# A nanobody against a Desulfovibrio piger glycosyltransferase

The target is a family 2 glycosyltransferase from Desulfovibrio piger, possibly just one domain of it.

Target sequence: MPAISVLLPVYNAAHFIEKAITSILTQTMKNFEFIIINDGSTDSSGEILQKFAHKDIRIRLVQRPNKGLISTLNEGIALARSPFIARMDADDIRTPQSAKMSI

Starting nanobody: QVQLQESGGGLVQAGGSLRLSCAASGTTYSIDLSGWYRQAPGKEREFVATIYSDGGTFYADSVKGRFTISRDNAKNTVYLQMNSLKPEDTAVYYCAVALDDEDYPQYWGQGTQVTVSS

Modelled complex:
Amino acid sequence: MPAISVLLPVYNAAHFIEKAITSILTQTMKNFEFIIINDGSTDSSGEILQKFAHKDIRIRLVQRPNKGLISTLNEGIALARSPFIARMDADDIRTPQSAKMSI
Amino acid sequence: QVQLQESGGGLVQAGGSLRLSCAASGTTYSIDLSGWYRQAPGKEREFVATIYSDGGTFYADSVKGRFTISRDNAKNTVYLQMNSLKPEDTAVYYCAVALDDEDYPQYWGQGTQVTVSS
Repeated sequence: MPAISVLLPVYNAAHFIEKAITSILTQTMKNFEFIIINDGSTDSSGEILQKFAHKDIRIRLVQRPNKGLISTLNEGIALARSPFIARMDADDIRTPQSAKMSI
Repeated sequence: QVQLQESGGGLVQAGGSLRLSCAASGTTYSIDLSGWYRQAPGKEREFVATIYSDGGTFYADSVKGRFTISRDNAKNTVYLQMNSLKPEDTAVYYCAVALDDEDYPQYWGQGTQVTVSS
């Protein structure tokens, strides 16, 4: 069971998501699941997200039509396998040291 | 040392079925997360399906309704039942697992070829 579920809601964030995802994937704590929900983006967000999901088995990518942020967060919480959930926004860049979260 | 052995690949006509297996050995830890990925010549690896130890599943849109992932915890084995196969499903299929260890180590198989003829 993953120690933390990281939740990333995405909507039209193509400029930000590569750095955001890379910062999480390269953190020193490795036992996490990465739930990414693409809330119906109309830019290249979906294509970028798929490339990451194809290479790291910790990523769960959900892509579906827009339902709004609250619905997206609730969906991600329901998917989480860890009781510890850390929300990340697409413009929130994390370093490997800052990814050592208190649990 | 952990090893993943894929099997069940081969040549099949379009519309046919194959069942892939992935057996994990060399560990006392249980598989927590396992999945199948595939890579066609000249393309990037892509996600196919994931199954968790609690039975939850995730599928790529391109395979939903045609492929079913399952697991046998007693055998430390993951399966991919592939029905209604199409030529675009032709690829090397890779099994991947994360073990239920605090370091959550990930392992990848060496791949098994699936070829779907029209």

The target's site consists mostly of loops: Met1 and Pro2, Thr28 to Asn31, Asp56 to Arg58, and Arg81. A helix contributes residues including His54 and Lys55, and a strand contributes Arg60.

All structures and binding outcomes here are computed predictions, not assay measurements. Numbering runs sequentially along each chain, without an antibody numbering scheme, and residues belong to the nanobody unless labelled as the target's. Each mutant is built on and compared with the baseline, the best design so far.

## The CDR loops and the target's basic rim

Asp32 in CDR1 hydrogen-bonds to the target's Met1 backbone and forms a salt bridge with target Arg81. Which direction does predicted binding move with Asp32Phe?

Result: Nowhere; it stays about flat, and the baseline stands. Phe32 lies against target Met1, Pro2 and Asn31, while Asp54 takes up the salt bridge, which may offset the loss.

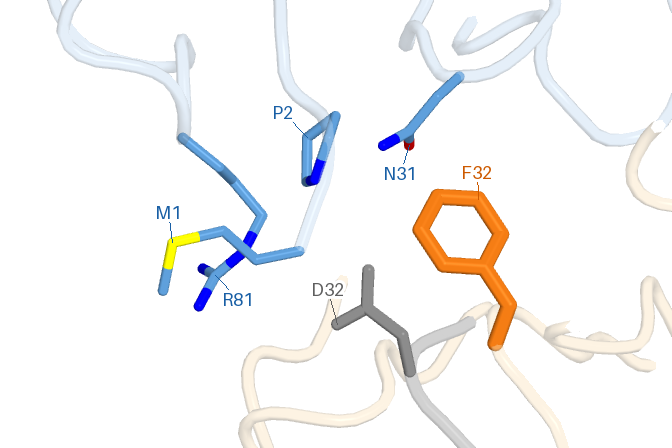
Asp32Phe near target Met1, Pro2, Asn31 and Arg81, with old side chains gray, new ones orange and target residues blue. The close-ups each come from a single predicted structure, whose polar contacts are dashed; the description keeps to bonds found in a majority of the models.

Leu33 rests on target Ile57 and Phe58 on target Arg60. In CDR3, Asp100 bonds to the target's Met1 backbone and Asp101 grazes target Asn31. What's the predicted verdict on Leu33Asn/Phe58Ile/Asp100Thr/Asp101Ser?

Result: Unfavorable: weaker binding. The pose shifts and new hydrogen bonds form, but Ile58 loses target Arg60, and Ala96 and Trp108 leave target Ile57. Polar gains may not repay the lost packing.

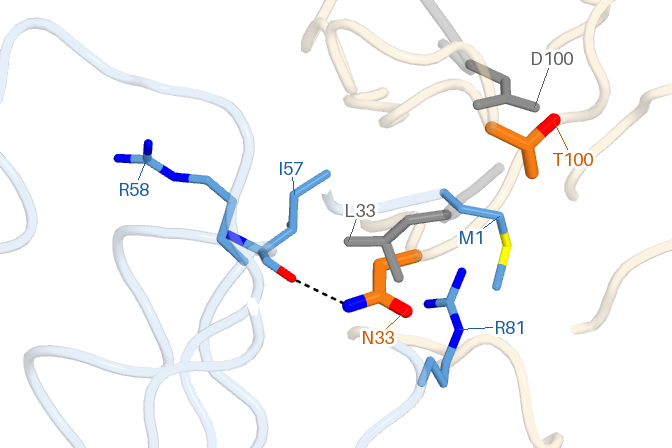
Leu33Asn and Asp100Thr with target Met1, Ile57, Arg58 and Arg81.

Asp32, Tyr52 and, faintly, Ser53 all meet target Arg81. Tyr52 also touches target Arg60, and Tyr104 covers target Lys30, Asn31 and Arg58. Does Asp32Glu/Tyr52Glu/Ser53Thr/Tyr104Arg weaken predicted binding?

Result: Yes, severely, and no reliable complex emerges. Losing the Tyr52 ring or placing arginine near basic target residues could each be responsible.

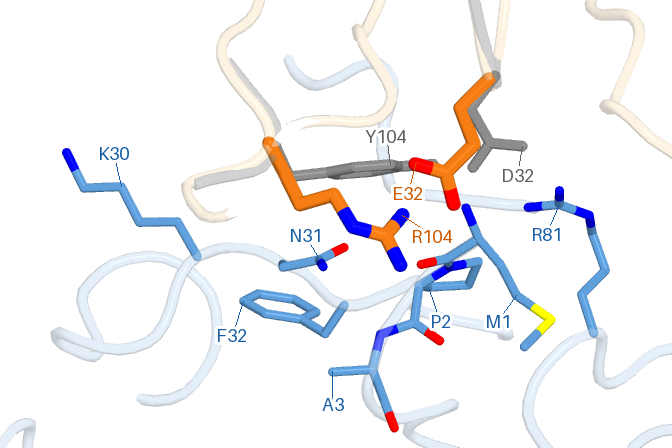
Tyr104Arg and Asp32Glu overlaid on the baseline pose, near target Met1, Lys30, Asn31 and Arg81.

Leu33 touches target Ile57, and Tyr52 spans target Arg60 and Arg81. If the baseline acquires Leu33Phe/Tyr52His, which way is binding expected to move?

Result: Sharply downward, with no dependable placement. Phenylalanine may crowd target Ile57, and histidine offers the arginines a smaller ring.

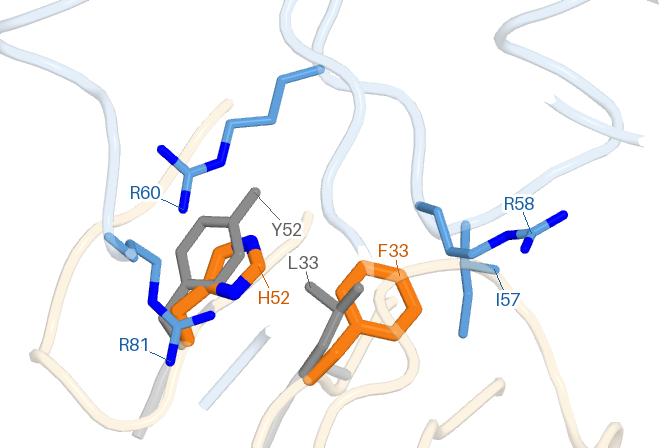
Tyr52His and Leu33Phe overlaid on the baseline pose, with target Ile57, Arg60 and Arg81.

Asp54 in CDR2 brushes target Arg81, while Tyr104 lies over target Lys30, Asn31 and Arg58. Where does predicted binding go with Asp54Ser/Tyr104Thr?

Result: Far downward, leaving the binding mode uncertain. A charge and a ring disappear together, but the contacts do not establish the cause.

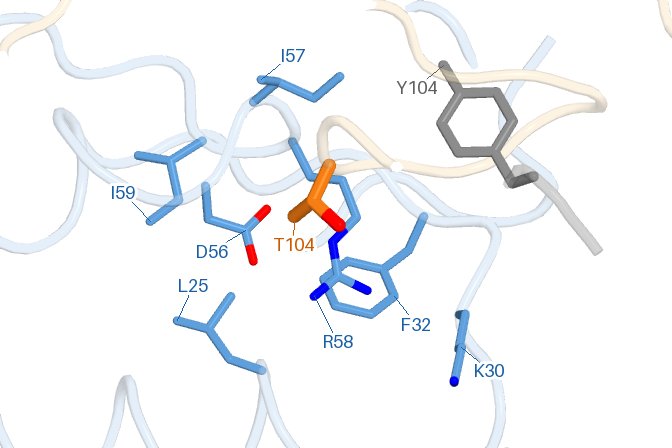
Tyr104Thr overlaid on the baseline pose, near target Lys30, Ile57 and Arg58.

Gly56 and Pro105 have no steady partners, and Glu102 skims target Asn31. What's the computed verdict on Gly56Asp/Glu102Pro/Pro105Asp?

Result: Indifferent: no real change, so none is kept. Asp56 and Asp54 both form salt bridges with target Arg81, Pro102 has no lasting contact, and Asp105 grazes target Lys30. Exposed charge pairs may add little because water competes for them.

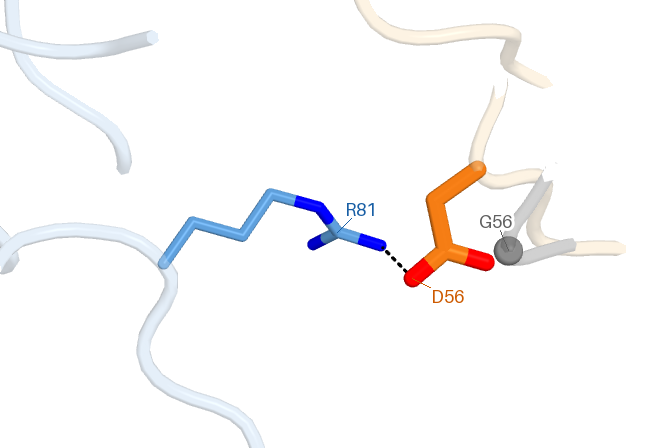
Gly56Asp beside target Arg81.

## Around the target's Ile57 and Arg60

Leu33 sits against target Ile57, and Ser53 just reaches target Arg81. Does Leu33Val/Ser53Thr weaken predicted binding?

Result: No, it strengthens it, and this mutant becomes the baseline. Both positions keep their partners, while Ala96 and Trp108 ease away from target Ile57. The shorter valine may fit better, but the contacts show no clear source for the gain.

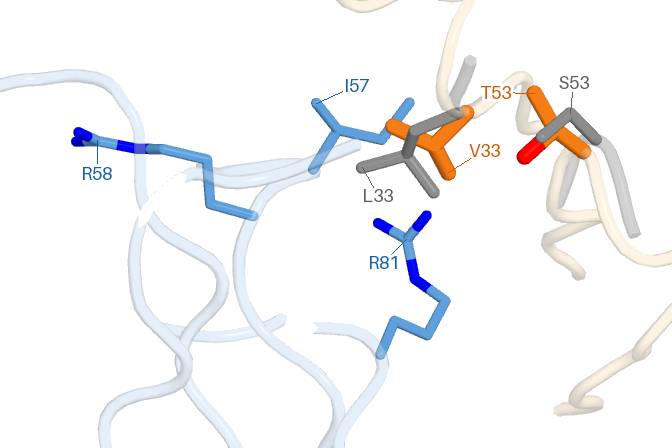
Leu33Val and Ser53Thr with target Ile57, Arg58 and Arg81.

Val33 touches target Ile57, and Phe58 now lies along target Arg60, Leu61 and Val62. Gln106 hydrogen-bonds to target Asp56 and the target's Ile57 backbone. If the baseline acquires Val33Ile/Phe58Arg/Gln106Ser, which way is binding expected to move?

Result: Downward. Ile33 keeps its contact and Arg58 bonds to the target's backbone, but its positive charge sits near target Arg60. Ser106 loses the glutamine's hydrogen bonds. Repulsion and the shorter reach plausibly both hurt.

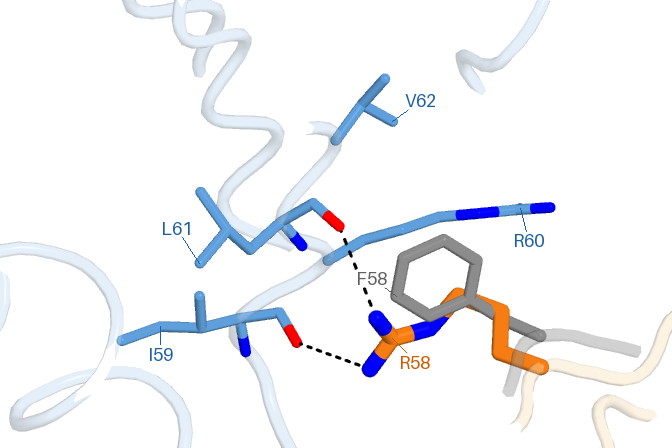
Phe58Arg beside target Ile59, Arg60, Leu61 and Val62.

Tyr52 hydrogen-bonds to target Arg60 and leans on target Arg81, Ala96 grazes target Ile57, and Asp100 bonds to target Met1. Which direction does predicted binding move with Tyr52Glu/Ala96Val/Asp100Glu?

Result: Steeply downward, without a credible pose. Every mutant replacing Tyr52 has fared this way, suggesting that its ring matters, although it is never changed alone.

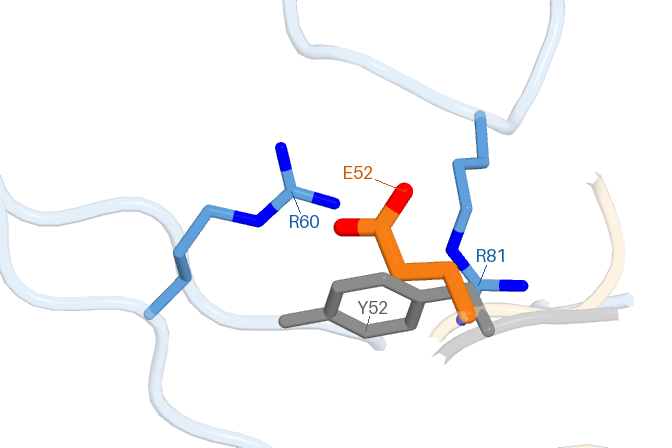
Tyr52Glu overlaid on the baseline pose, with target Arg60 and Arg81.

Gly35 lies at the edge of target Ile57, Asp100 bonds to target Met1, and Asp101 bonds through its backbone to target Asn31. What's the predicted verdict on Gly35Gln/Asp100Ser/Asp101Phe?

Result: Very unfavorable: much weaker binding and no settled complex. Glutamine may lack room at position 35, and CDR3 also loses negative charge beside a basic surface.

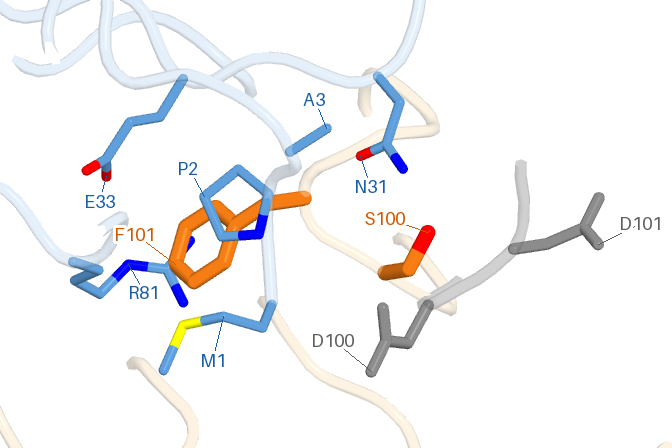
Asp101Phe and Asp100Ser overlaid on the baseline pose, near target Met1, Pro2 and Asn31.

Thr50 brushes target Ile57, Phe58 follows the target's Arg60 strand, and Asp100 and Asp101 bond to target Met1 and Asn31, respectively. Does Thr50Arg/Phe58Tyr/Asp100Glu/Asp101Glu weaken predicted binding?

Result: Yes, greatly, and the nanobody cannot be placed reliably. Thr50Arg, the least conservative substitution, is a suspect because it brings bulk and charge beside a hydrophobic residue.

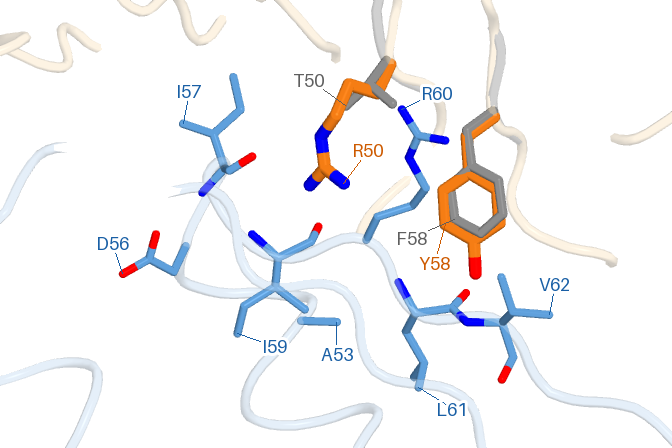
Phe58Tyr and Thr50Arg overlaid on the baseline pose, near target Ile57, Arg60 and Leu61.

## CDR3 and the neighboring loops

Ala98 only skims target Ile57, and Asp100 bonds to the target's Met1 backbone. If the baseline acquires Ala98Leu/Asp100Val, which way is binding expected to move?

Result: Probably nowhere, and the baseline stays. Leu98 meets target Ile57 and Arg58, and Ala96 and Trp108 return to target Ile57, but Val100 loses its partner. Gain and loss may cancel.

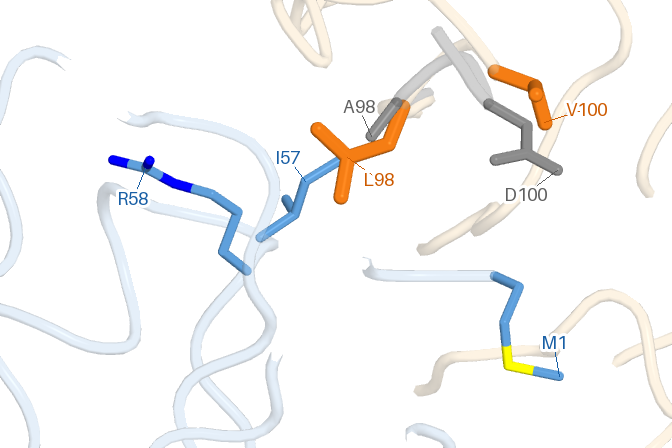
Ala98Leu and Asp100Val with target Met1, Ile57 and Arg58.

Asp32 and Asp100 both bond to target Met1, and Asp32 pairs with target Arg81. Val97 and Glu102 lightly touch target Ile57 and Asn31, respectively. Where does predicted binding go with Asp32Thr/Val97Leu/Asp100Ser/Glu102Gly?

Result: Downward. Thr32, Ser100 and Gly102 make no steady contact, and Leu97 remains peripheral. Asp54 picks up target Arg81, but releasing target Met1 from both aspartates may cost more.

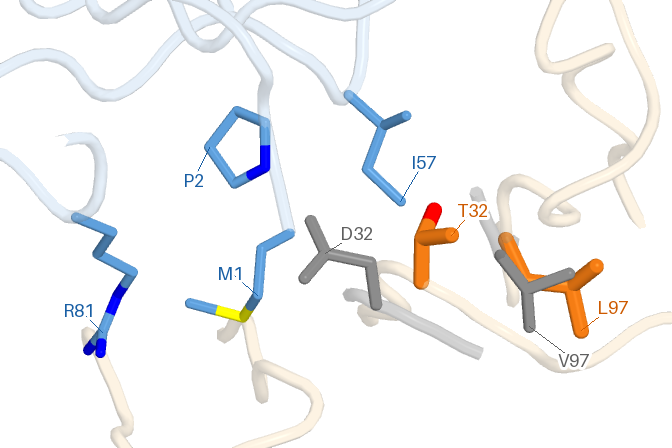
Asp32Thr and Val97Leu with target Met1, Ile57 and Arg81.

Phe58 lies along the target's Arg60 strand, Val97 grazes target Ile57, Tyr104 rests on target Asn31 and Arg58, and Pro105 has no regular partner. What's the computed verdict on Phe58Asn/Val97Ile/Tyr104Ser/Pro105Asp?

Result: Favorable: stronger binding, and all four carry forward. Asn58 bonds to the target's Leu61 backbone, while Ile97, Ser104 and Asp105 make little or no contact. Elsewhere, Phe47 bonds to target His54, Thr53 bonds to target Arg81, and Thr50 meets target Ile57. The interface may settle better overall, and the Tyr104 ring proves dispensable here.

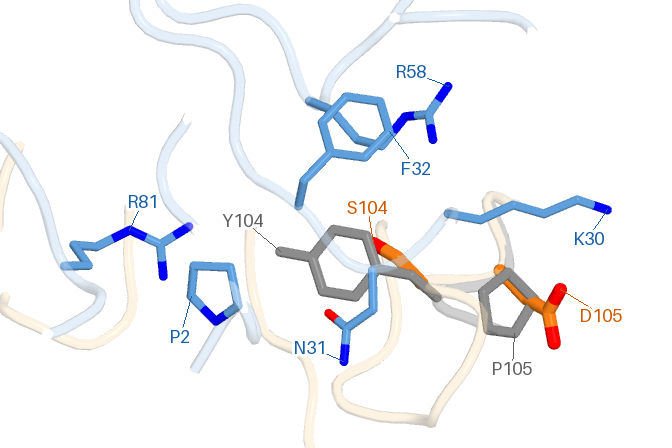
Tyr104Ser and Pro105Asp near target Lys30, Asn31 and Arg58.

Glu102 makes only glancing contact with target Asn31. Does Glu102Pro alone weaken predicted binding?

Result: No, it strengthens it and joins the baseline. Pro102 forms a backbone-to-backbone hydrogen bond with target Lys30 and rests on target Asn31, while Asp105 reaches target Lys30. Some hydrogen bonds elsewhere lapse. Proline may stiffen the loop in a useful shape, though the benefit seems to depend on context, since the earlier mutant containing it gained nothing.

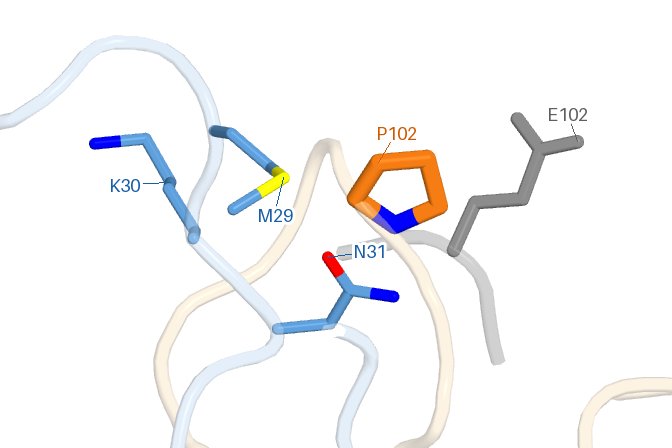
Glu102Pro with target Met29, Lys30 and Asn31.

Ala98 grazes target Ile57 and Arg58, Asp101 and Pro102 meet target Lys30 and Asn31, and Gln106 bonds to the backbone of target Lys55 and Ile57. If the baseline acquires Ala98Tyr/Asp101Gly/Pro102Gly/Gln106Ile, which way is binding expected to move?

Result: Far downward, with no trustworthy pose. Adjacent glycines probably loosen the loop, isoleucine cannot supply glutamine's side-chain hydrogen bonds, and tyrosine may be too large.

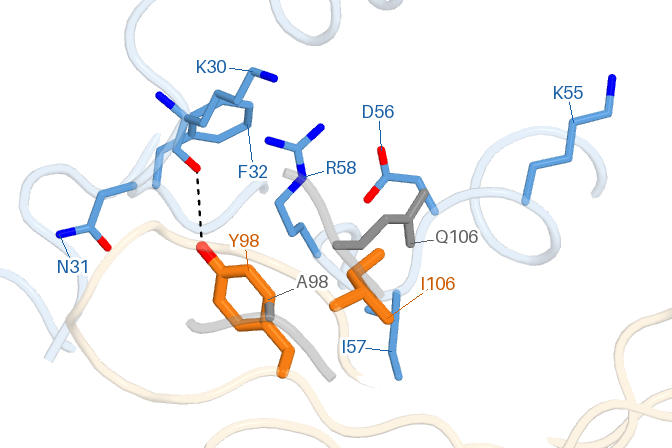
Ala98Tyr and Gln106Ile near target Lys55, Asp56, Ile57 and Arg58.

Ser34 brushes target Ile57, Thr53 skims target Arg81, and Asp54 rests against that arginine. Which direction does predicted binding move with Ser34Met/Thr53Ser/Asp54Met?

Result: Upward, giving a new baseline. Met34 remains peripheral, and Ser53 and Met54 have no steady partners. Asn58 now bonds to target Arg60 and Asp100 regains target Met1, so the benefit may be indirect, through loop shape.

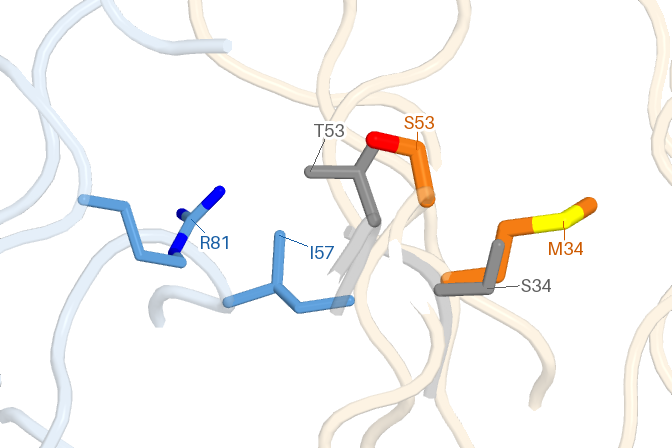
Thr53Ser and Ser34Met with target Ile57 and Arg81.

Gly35 borders target Ile57, Asp100 bonds to target Met1, Asp101 grazes target Lys30 and Asn31, and Asp105 touches target Lys30. What's the predicted verdict on Gly35Asn/Asp100Tyr/Asp101Ser/Asp105Gly?

Result: Strongly unfavorable: far weaker binding and no well-defined complex. Crowding at position 35 and the loss of CDR3's aspartates are both plausible causes.

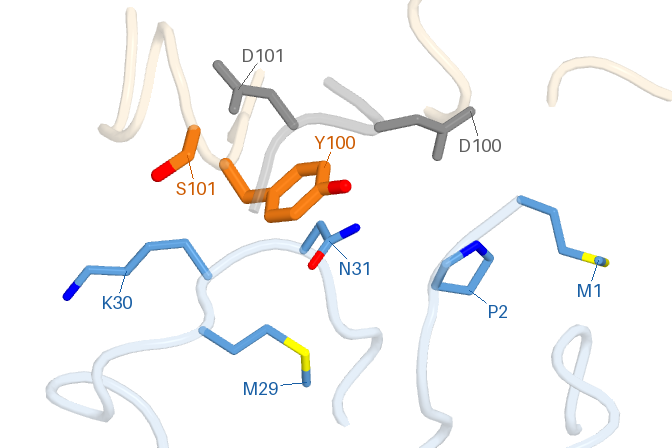
Asp100Tyr and Asp101Ser overlaid on the baseline pose, near target Met1, Lys30 and Asn31.

## The whole interface

The best design carries Leu33Val/Ser34Met/Asp54Met/Phe58Asn/Val97Ile/Glu102Pro/Tyr104Ser/Pro105Asp, with position 53 back to serine. It is predicted to bind far better than the starting nanobody, and its interface is modelled with confidence.

Final sequence: QVQLQESGGGLVQAGGSLRLSCAASGTTYSIDVMGWYRQAPGKEREFVATIYSMGGTNYADSVKGRFTISRDNAKNTVYLQMNSLKPEDTAVYYCAIALDDPDSDQYWGQGTQVTVSS

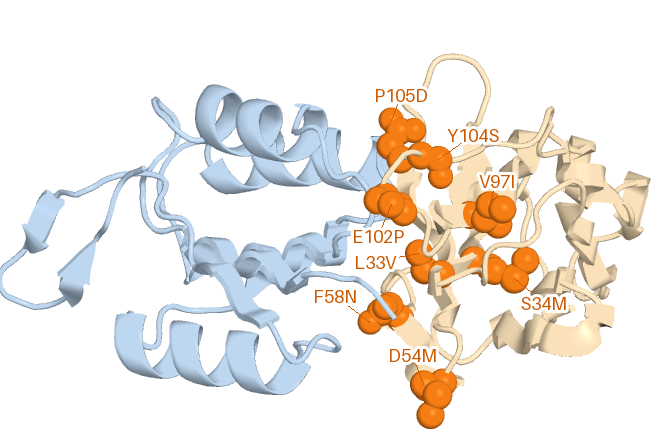
The final complex, with the target pale blue, the nanobody pale orange and side chains that differ from the start as orange spheres.

The predictions favor compact side chains around target Ile57, supplied by Val33, Thr50 and Ala96 alongside framework Tyr37. Tyr37, Glu46 and Phe47 meet target His54, and Trp108 meets target Lys55. They also favor aromatic Tyr52 across target Arg60 and Arg81, with neutral, polar Asn58 nearby. Asp32 and Asp100 hold target Met1, though each can be traded away when packing is gained. In CDR3, the preference is for rigid Pro102 by target Lys30 and Asn31, and for Gln106, long enough to hydrogen-bond to the target's backbone.

The predictions argue against adding arginine near this basic site, enlarging Gly35, or replacing Tyr52, Asp101 or Gln106, although each warning comes from mutants with several substitutions. Extra salt bridges to target Arg81 bring no evident gain.